Changing a minibinder against general odorant-binding protein 56h-like

The target is general odorant-binding protein 56h-like, from Lucilia.

Target sequence: MKFNIFLIGLIWAIVQVKADMEDELDEVDMACREETQVSEDELNSFFENYEKQPQESIMCFLKCYMEKKGYLKNGVIDETAAKEFLLSIPEFKDQEEAINKSIDDCKNEKGSSECETAYLITKCMTEHEAMIK

Starting binder sequence: SKEFELKPSKDLKIKISRKGDEITVKVKAKKNGVTKELTLKLSKDASKEEVREVKKKVMKFIKKNSGGKNKYPKHEIMMIIGMLIGLAMQRN

Computed backbone of the complex, before any changes:
Amino acid sequence: MKFNIFLIGLIWAIVQVKADMEDELDEVDMACREETQVSEDELNSFFENYEKQPQESIMCFLKCYMEKKGYLKNGVIDETAAKEFLLSIPEFKDQEEAINKSIDDCKNEKGSSECETAYLITKCMTEHEAMIK
Amino acid sequence: SKEFELKPSKDLKIKISRKGDEITVKVKAKKNGVTKELTLKLSKDASKEEVREVKKKVMKFIKKNSGGKNKYPKHEIMMIIGMLIGLAMQRN
Repeated sequence: MKFNIFLIGLIWAIVQVKADMEDELDEVDMACREETQVSEDELNSFFENYEKQPQESIMCFLKCYMEKKGYLKNGVIDETAAKEFLLSIPEFKDQEEAINKSIDDCKNEKGSSECETAYLITKCMTEHEAMIK
Repeated sequence: SKEFELKPSKDLKIKISRKGDEITVKVKAKKNGVTKELTLKLSKDASKEEVREVKKKVMKFIKKNSGGKNKYPKHEIMMIIGMLIGLAMQRN
């Protein structure tokens, strides 16, 4: 077998890089960072202290992400899409009642803008008391 | 007792377990070949504020010590951890 080992190695390396860069979450996340001009450092600071309302660009990043994923439409949660996502997580597959309650309790969050509404929904889901009880 | 495990990547594992009245949050993260672990504890009766502080410590730890791509963006990881802690608190 006289296969070019250098070419095989190069193809393998390209496949690895492509797989890392083509992660679906990375594509939507990167698109929304570009659209809202939000940096990695800004996002990390927000995630480390999420209950403090962030600057508008971060809230609009959340809106962008949720809209592109289909969880949010015209300032309103798409309950079917949000439920399907949460149920797809293996640890939640048997938790439909708790998921439904979380969505029901958080879907009515409203801010002064659609961006703030997205942030308030995210915060509500993160701190949802029904899951704690 | 119940145990929940979230693996957002090969370099990040979050385990939430309950034994009696104590909930344990374990985070194992890897960056540049270096693995670090965080262990935090909560009462099943922990306040919303106590749970919030645990989640914030977890997110700071993840930023510092995890280098891989995740299946979920960090705001979803943040939400999922909160929901798993809540589920752990509800067990008899």

All structures here are computed rather than measured, so read every effect on binding as a prediction.

Once Arg52→Met is made, the binder is predicted to grip the target more loosely than the starting design, our first baseline. Arg52, in the binder's first helix, lies against target Tyr50 and Glu51 and forms a salt bridge with Glu127. Methionine still reaches Tyr50 and Glu127 but has no charge to pair, and binder Lys55 and Lys56 lose hydrogen bonds too. This acidic patch probably prefers a positive partner, and the change is dropped.

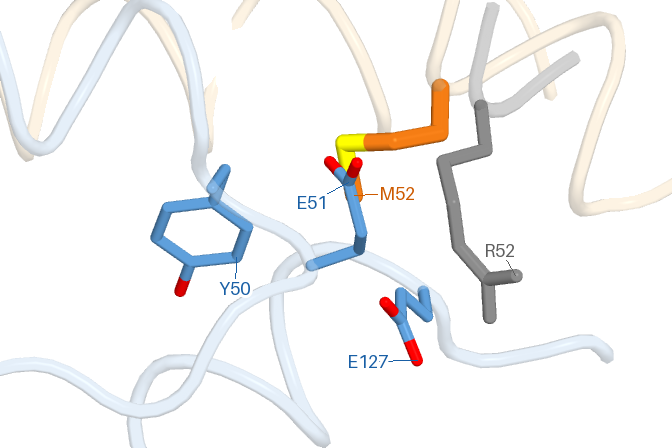
Arg52→Met beside target Tyr50, Glu51 and Glu127, with the old side chain in gray, the new one in orange and target residues in blue. Here and below, any dashes link polar atoms that lie close in one sampled model; some don't hold up in repeat predictions, and the text doesn't count them.

What Phe4→Asp + Arg91→Lys does in the model is reduce binding. Phe4, on the binder's first strand, rests against target Glu91. Aspartate keeps no steady contact, perhaps because the two acids repel, and the pose shifts. Binder loop position 91 makes no lasting contact with either side chain, which points toward position 4 without proving it responsible. The baseline stays.

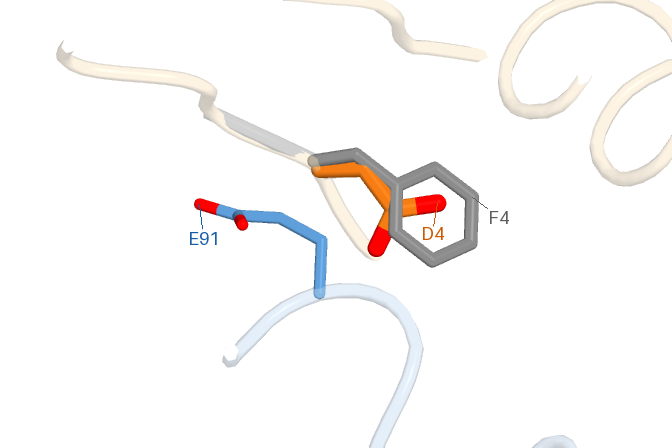
Phe4→Asp beside target Glu91.

Computed for Lys48→Tyr: much weaker binding. Lys48, in the first helix, forms salt bridges with target Glu127 and Glu129. Tyrosine removes the charge and adds a bulky ring that may fit poorly. The mutant cannot be placed reliably on the target, so the cause remains uncertain, and it is set aside.

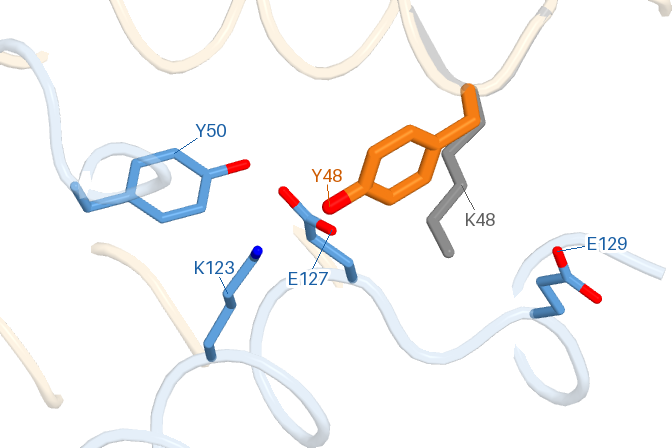
Lys48→Tyr laid onto the earlier design's pose, with target Tyr50, Lys123, Glu127 and Glu129.

The bottom line on Gly86→Gln is poorer predicted binding. Gly86, in the binder's second helix, only grazes target Met131 and Ile132, whereas glutamine packs against both. Meanwhile binder Lys48 shifts its packing from target Glu127 to Glu129, and binder Lys55 stops packing against target Thr126. Filling this space seems to disturb nearby contacts, so glycine stays.

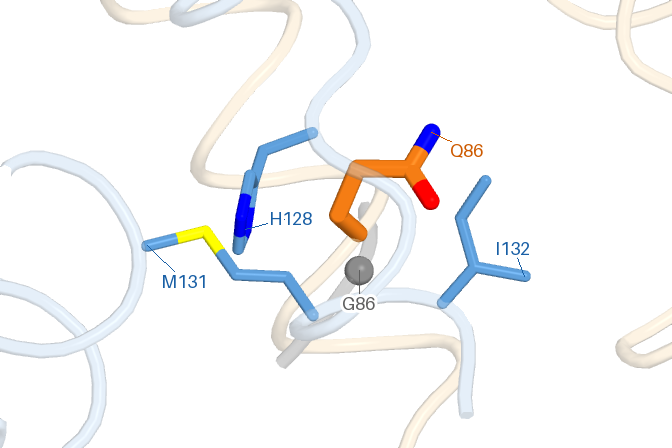
Gly86→Gln with target His128, Met131 and Ile132.

With Arg52→His, the binder is expected to hold the target far more loosely than the baseline does. No dependable pose emerges. Histidine is shorter than arginine and mostly neutral, so it probably cannot keep the salt bridge to target Glu127. As with methionine, the result suggests that a long, positive side chain suits this spot, and Arg52 remains.

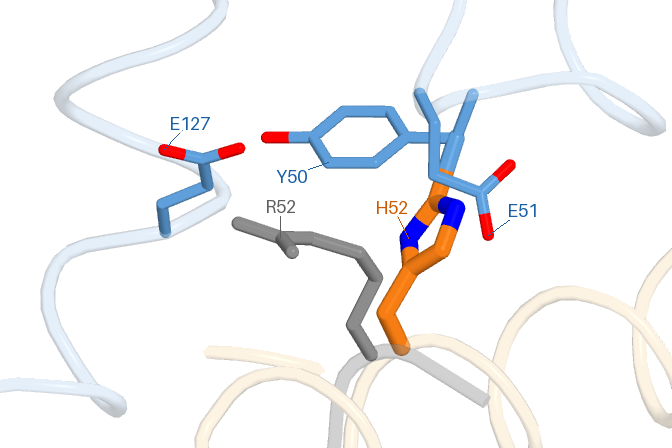
Arg52→His with target Tyr50, Glu51 and Glu127.

The modelled effect of Lys48→Arg + Tyr72→Arg is to reduce binding. Arg48 keeps the charge but loses lysine's salt bridges, merely brushing target Glu127. In the loop before the second helix, Arg72 trades tyrosine's packing against target Phe85 and Ile89 for a salt bridge with Glu91. Binder Glu76 also ends up near the like-charged target Asp26. The new ion pair apparently cannot cover these costs, and neither change is kept.

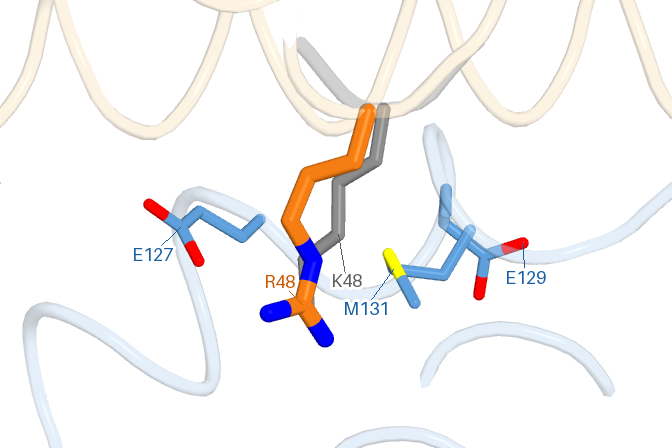
Lys48→Arg with target Glu127, Glu129 and Met131.

Computed for Met83→Pro + Gln90→Ala: far weaker binding. In the baseline, Met83 reaches from the second helix to hydrophobic target Leu86, Phe92 and Met131, while binder loop residue Gln90 hydrogen-bonds to the backbone of target Ala130. The mutant has no trustworthy pose and is discarded. Proline could both distort the helix and remove packing, although its effect is not separated from that of the alanine.

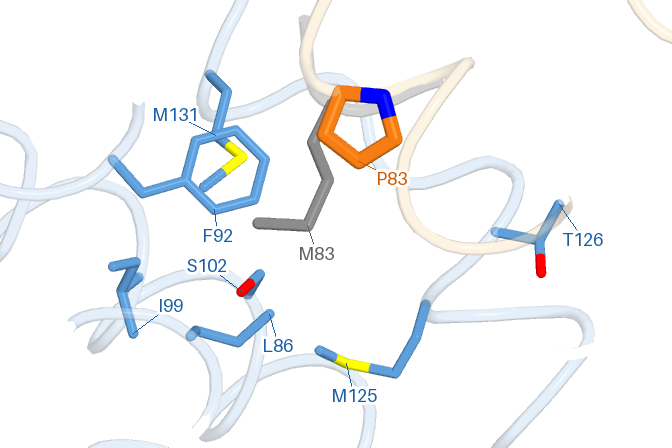
Met83→Pro among target residues including Leu86, Phe92, Met125 and Met131.

For Met78→Phe, the bottom line is improved predicted binding. Met78, in the second helix, packs against target Tyr50, and phenylalanine keeps that contact while adding Phe47. A rigid ring plausibly fits this aromatic patch better than a flexible chain does. Nearby, binder Lys55 gives up hydrogen bonds to target Tyr50 and the Thr126 backbone for one to the Thr126 side chain, and the backbone of binder Met79 also bonds to that threonine. This mutant becomes the baseline.

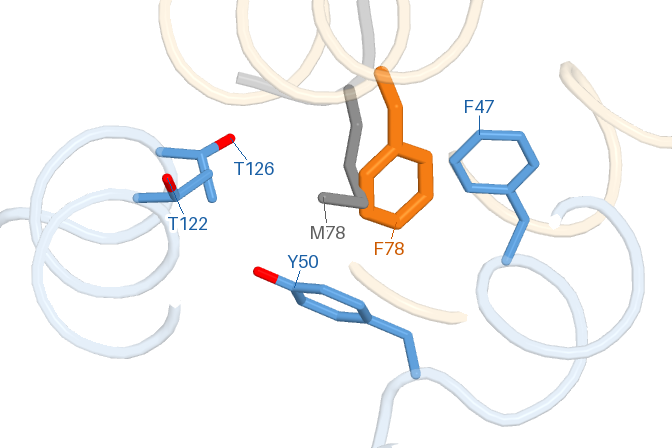
Met78→Phe with target Phe47, Tyr50, Thr122 and Thr126.

Once Lys74→Ile + Glu76→Phe is made, the predicted grip is much looser than the baseline's. Both positions lie early in the second helix. Ile74 still touches target Phe47 but loses lysine's salt bridge to Glu40. Phe76 keeps the packing against target Tyr65 and Phe85, and lies against Tyr71 where glutamate made a hydrogen bond. Hydrophobic surface seems a poor substitute for one or both polar interactions, and the pair is dropped.

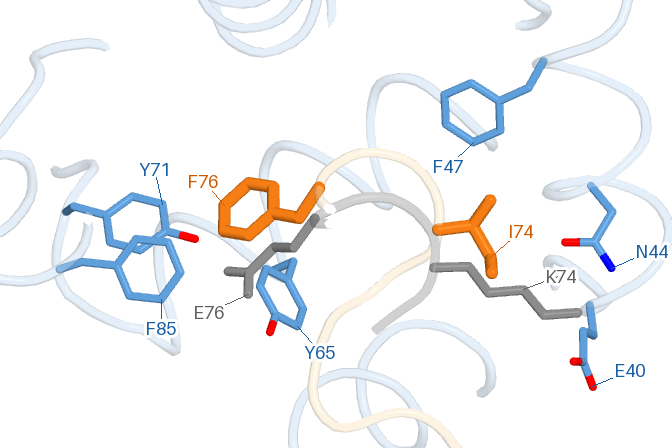
Lys74→Ile + Glu76→Phe with target Glu40, Asn44, Phe47, Tyr65, Tyr71 and Phe85.

What Leu87→Ser does is sharply reduce predicted binding. Leu87, late in the second helix, nestles against target Phe92, Gln95 and Met131. Serine retains the backbone hydrogen bond with Met131 but none of the packing, and binder Lys55, Met79 and Gly86 lose hydrogen bonds to the target. A small polar residue probably leaves this largely hydrophobic patch uncovered. Leucine stays.

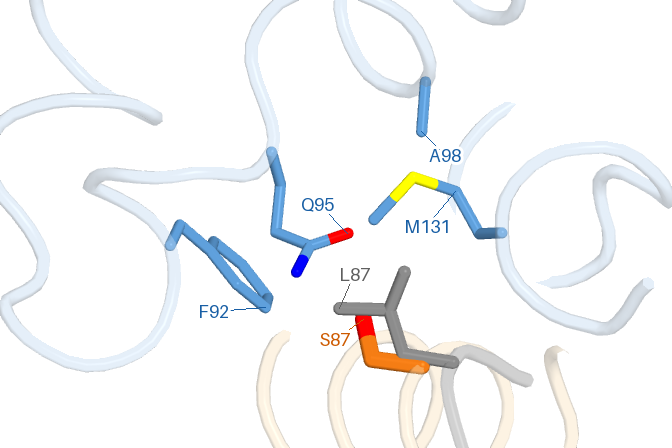
Leu87→Ser with target Phe92, Gln95, Ala98 and Met131.

Computed for His75→Phe: much weaker binding. His75, in the second helix, sits among target Phe47, Phe61, Leu62 and Tyr65. Phenylalanine exchanges the Phe61 contact for one with target Thr122, and binder Met79 loses its backbone hydrogen bond to target Thr126. These modest differences do not explain so large a drop. The baseline is unchanged.

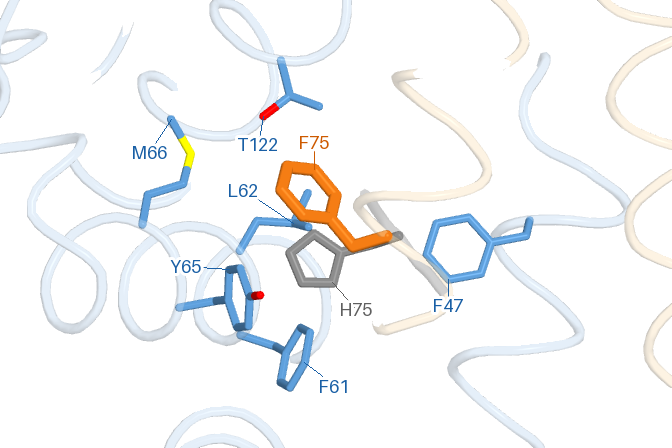
His75→Phe with target Phe47, Phe61, Leu62, Tyr65, Met66 and Thr122.

The verdict on Met59→Trp + Met83→Leu is far poorer predicted binding. In the first helix, Trp59 touches target Phe47 just as methionine does. Leu83 keeps target Phe92 and Met131 but no longer reaches Leu86 or Met125. Leucine's shorter reach may matter, or tryptophan may be too bulky. This mutant cannot distinguish the two, and both methionines stay.

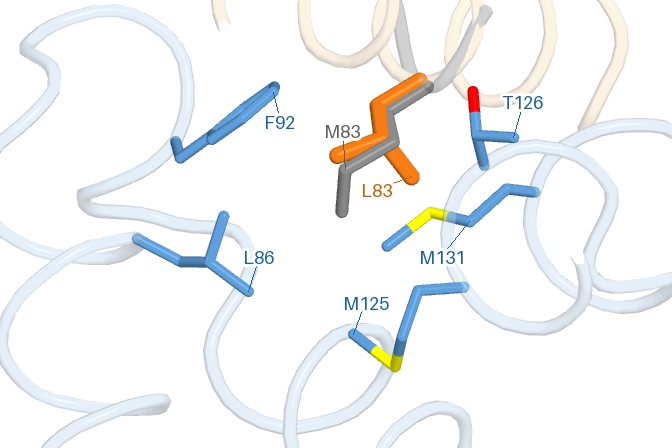
Met83→Leu with target Leu86, Phe92, Met125, Thr126 and Met131.

After Gly82→Asn, the binder is expected to grip far more loosely than the baseline. Gly82, in the second helix, lightly touches target Thr126 and Ile132. The mutant yields no convincing pose, but one reasonable inference is that the helix passes too close to the target to make room for asparagine. Glycine is retained.

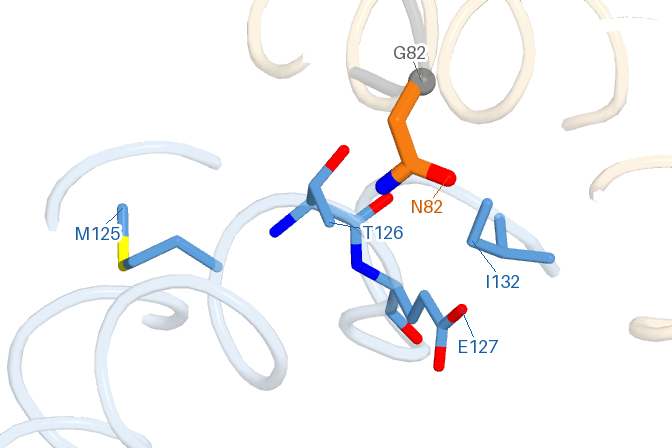
Gly82→Asn laid onto the earlier design's pose, with target Met125, Thr126, Glu127 and Ile132.

What Lys48→Ile + His75→Phe does is greatly boost predicted binding. In this baseline Lys48 only skims target Glu127, whereas isoleucine packs against Glu127 and Met131. Compared with histidine, Phe75 loses target Phe61, keeps Phe47, Leu62 and Tyr65, and adds Met66, Tyr71 and Thr122. Binder Ala46 gains a backbone hydrogen bond to target Lys133 and binder Val51 meets target Ala130, although binder Lys63 and Lys74 lose salt bridges.

Since Phe75 alone fares badly on the same baseline, Ile48 makes the difference, perhaps by letting the binder settle in a way that suits the ring. Ile48 is not tested alone, so it may or may not need its partner. Both changes enter the baseline.

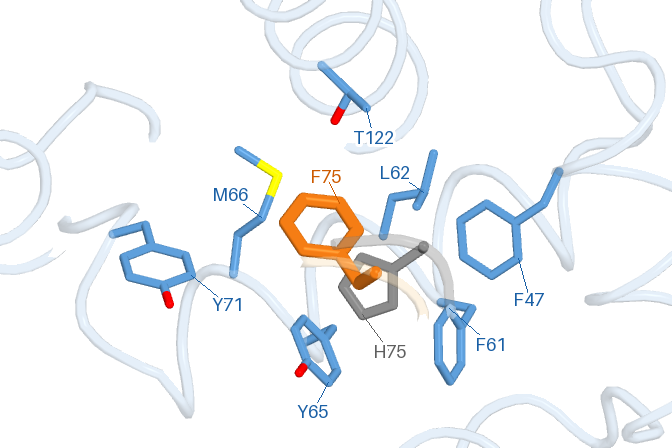
His75→Phe with target Phe47, Phe61, Leu62, Tyr65, Met66, Tyr71 and Thr122.

Computed for Met59→Ile + Phe78→Ser: far weaker binding. In the baseline, both binder residues lean on target Phe47, and Phe78 also covers target Tyr50 and Thr126. The mutant finds no reliable pose. Serine probably leaves the aromatic patch bare, and isoleucine may fit less well than methionine, but the two effects are not separated. Neither change is kept.

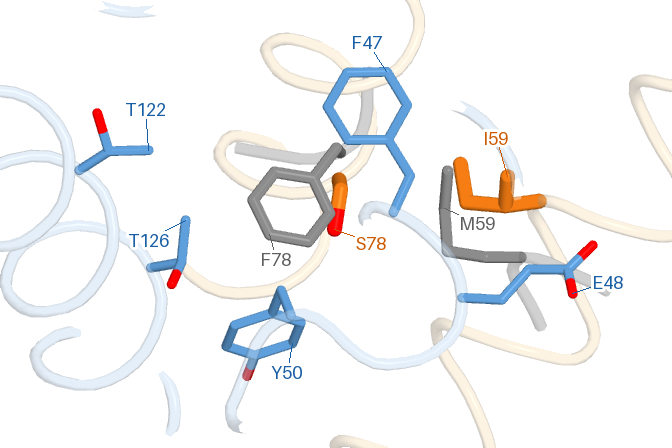
Met59→Ile + Phe78→Ser with target Phe47, Glu48, Tyr50, Thr122 and Thr126.

The bottom line on Lys55→Leu + Phe75→Val is essentially unaffected predicted binding. Lys55, in the first helix, packs against target Tyr50 and hydrogen-bonds to Thr126, while leucine hardly reaches either. Val75 touches just target Phe61 and Tyr65 in place of the ring's broad contacts. Binder Lys63 regains its salt bridge with target Glu48, and binder Lys56 meets target Tyr50. These gains may compensate, though the contacts do not fully explain the tie. The baseline keeps Lys55 and Phe75.

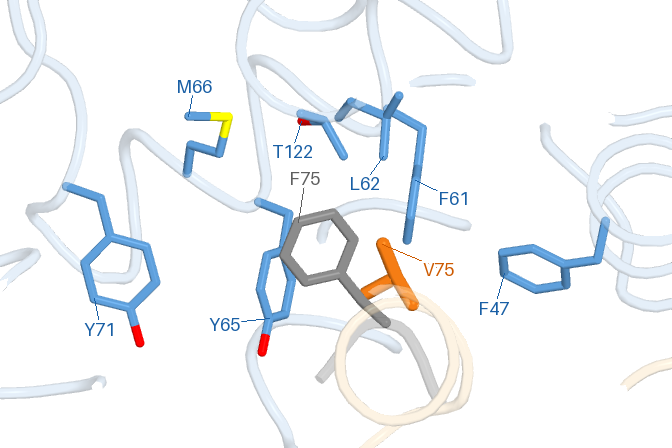
Phe75→Val with target Phe47, Phe61, Leu62, Tyr65, Met66, Tyr71 and Thr122.

Once Lys69→Tyr is made, the binder is predicted to grip far more loosely than the baseline does. Binder Lys69, in the loop between the helices, forms a salt bridge with target Asp23, whereas tyrosine only brushes Asp23 and Leu25. The contacts of binder Ala46, Ile48 and Val51 with target Lys133, Met131 and Ala130 also disappear. Losing the ion pair may let the binder shift, and lysine stays.

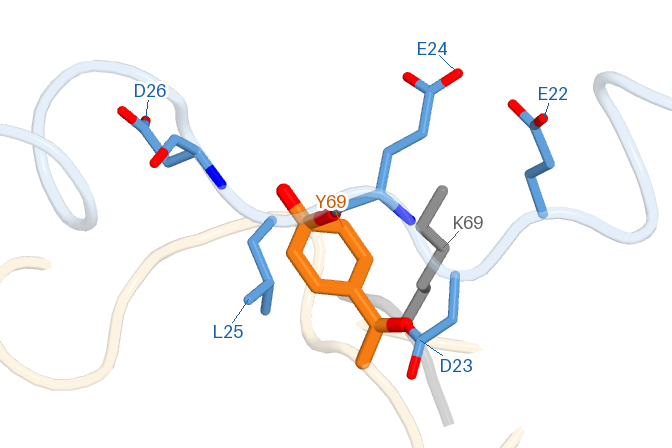
Lys69→Tyr with target Glu22, Asp23, Glu24, Leu25 and Asp26.

What Asp45→Gln + Lys69→Asn does is reduce predicted binding. Binder loop position 45 scarcely meets target Lys133 with either side chain. Asn69 loses the salt bridge to target Asp23 and only grazes Glu22, and binder Met79 loses its backbone hydrogen bond to target Thr126. Taken with the tyrosine result, this suggests that the acidic stretch favors a positive partner, though position 45 may contribute. The baseline stands.

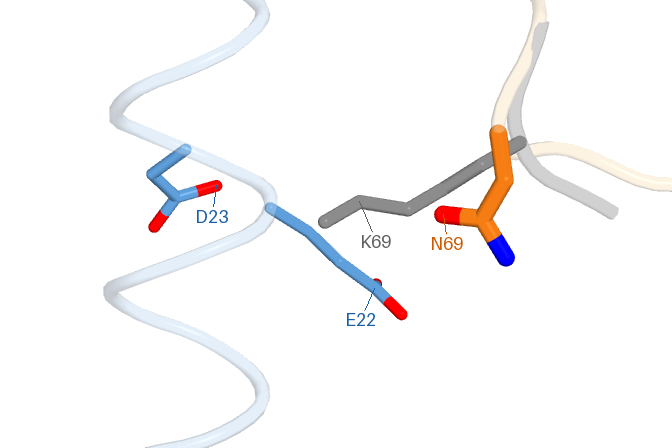
Lys69→Asn with target Glu22 and Asp23.

The best design overall carries Lys48→Ile + His75→Phe + Met78→Phe. It has a confidently modelled interface and is predicted to bind far better than the starting design.

Final binder sequence: SKEFELKPSKDLKIKISRKGDEITVKVKAKKNGVTKELTLKLSKDASIEEVREVKKKVMKFIKKNSGGKNKYPKFEIFMIIGMLIGLAMQRN

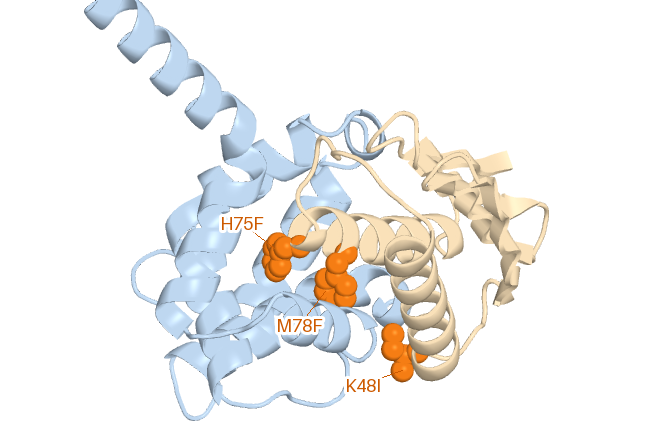
The whole final complex, with the target in pale blue, the binder in pale orange and the side chains that differ from the start as orange spheres.

The predictions favor a binder whose second helix presents a largely hydrophobic face. They favor an aromatic ring at 78 against target Phe47 and Tyr50, and nonpolar side chains such as Met83 and Leu87 around target Phe92. Phe75 fills the pocket by target Leu62, Tyr65 and Met66, but is favored only alongside Ile48 in the first helix, and valine does about as well there when paired with Leu55.

Around this core, the predictions favor long, positive side chains at binder positions 52 and 69, facing target Glu127 and Asp23. Paired changes suggest, less firmly, keeping binder Phe4, Met59, Tyr72, Lys74 and Glu76. The models argue against enlarging binder Gly82 or Gly86, placing tyrosine at 48, removing the charge at 52 or 69, and putting serine, or probably proline, into the hydrophobic face of the second helix.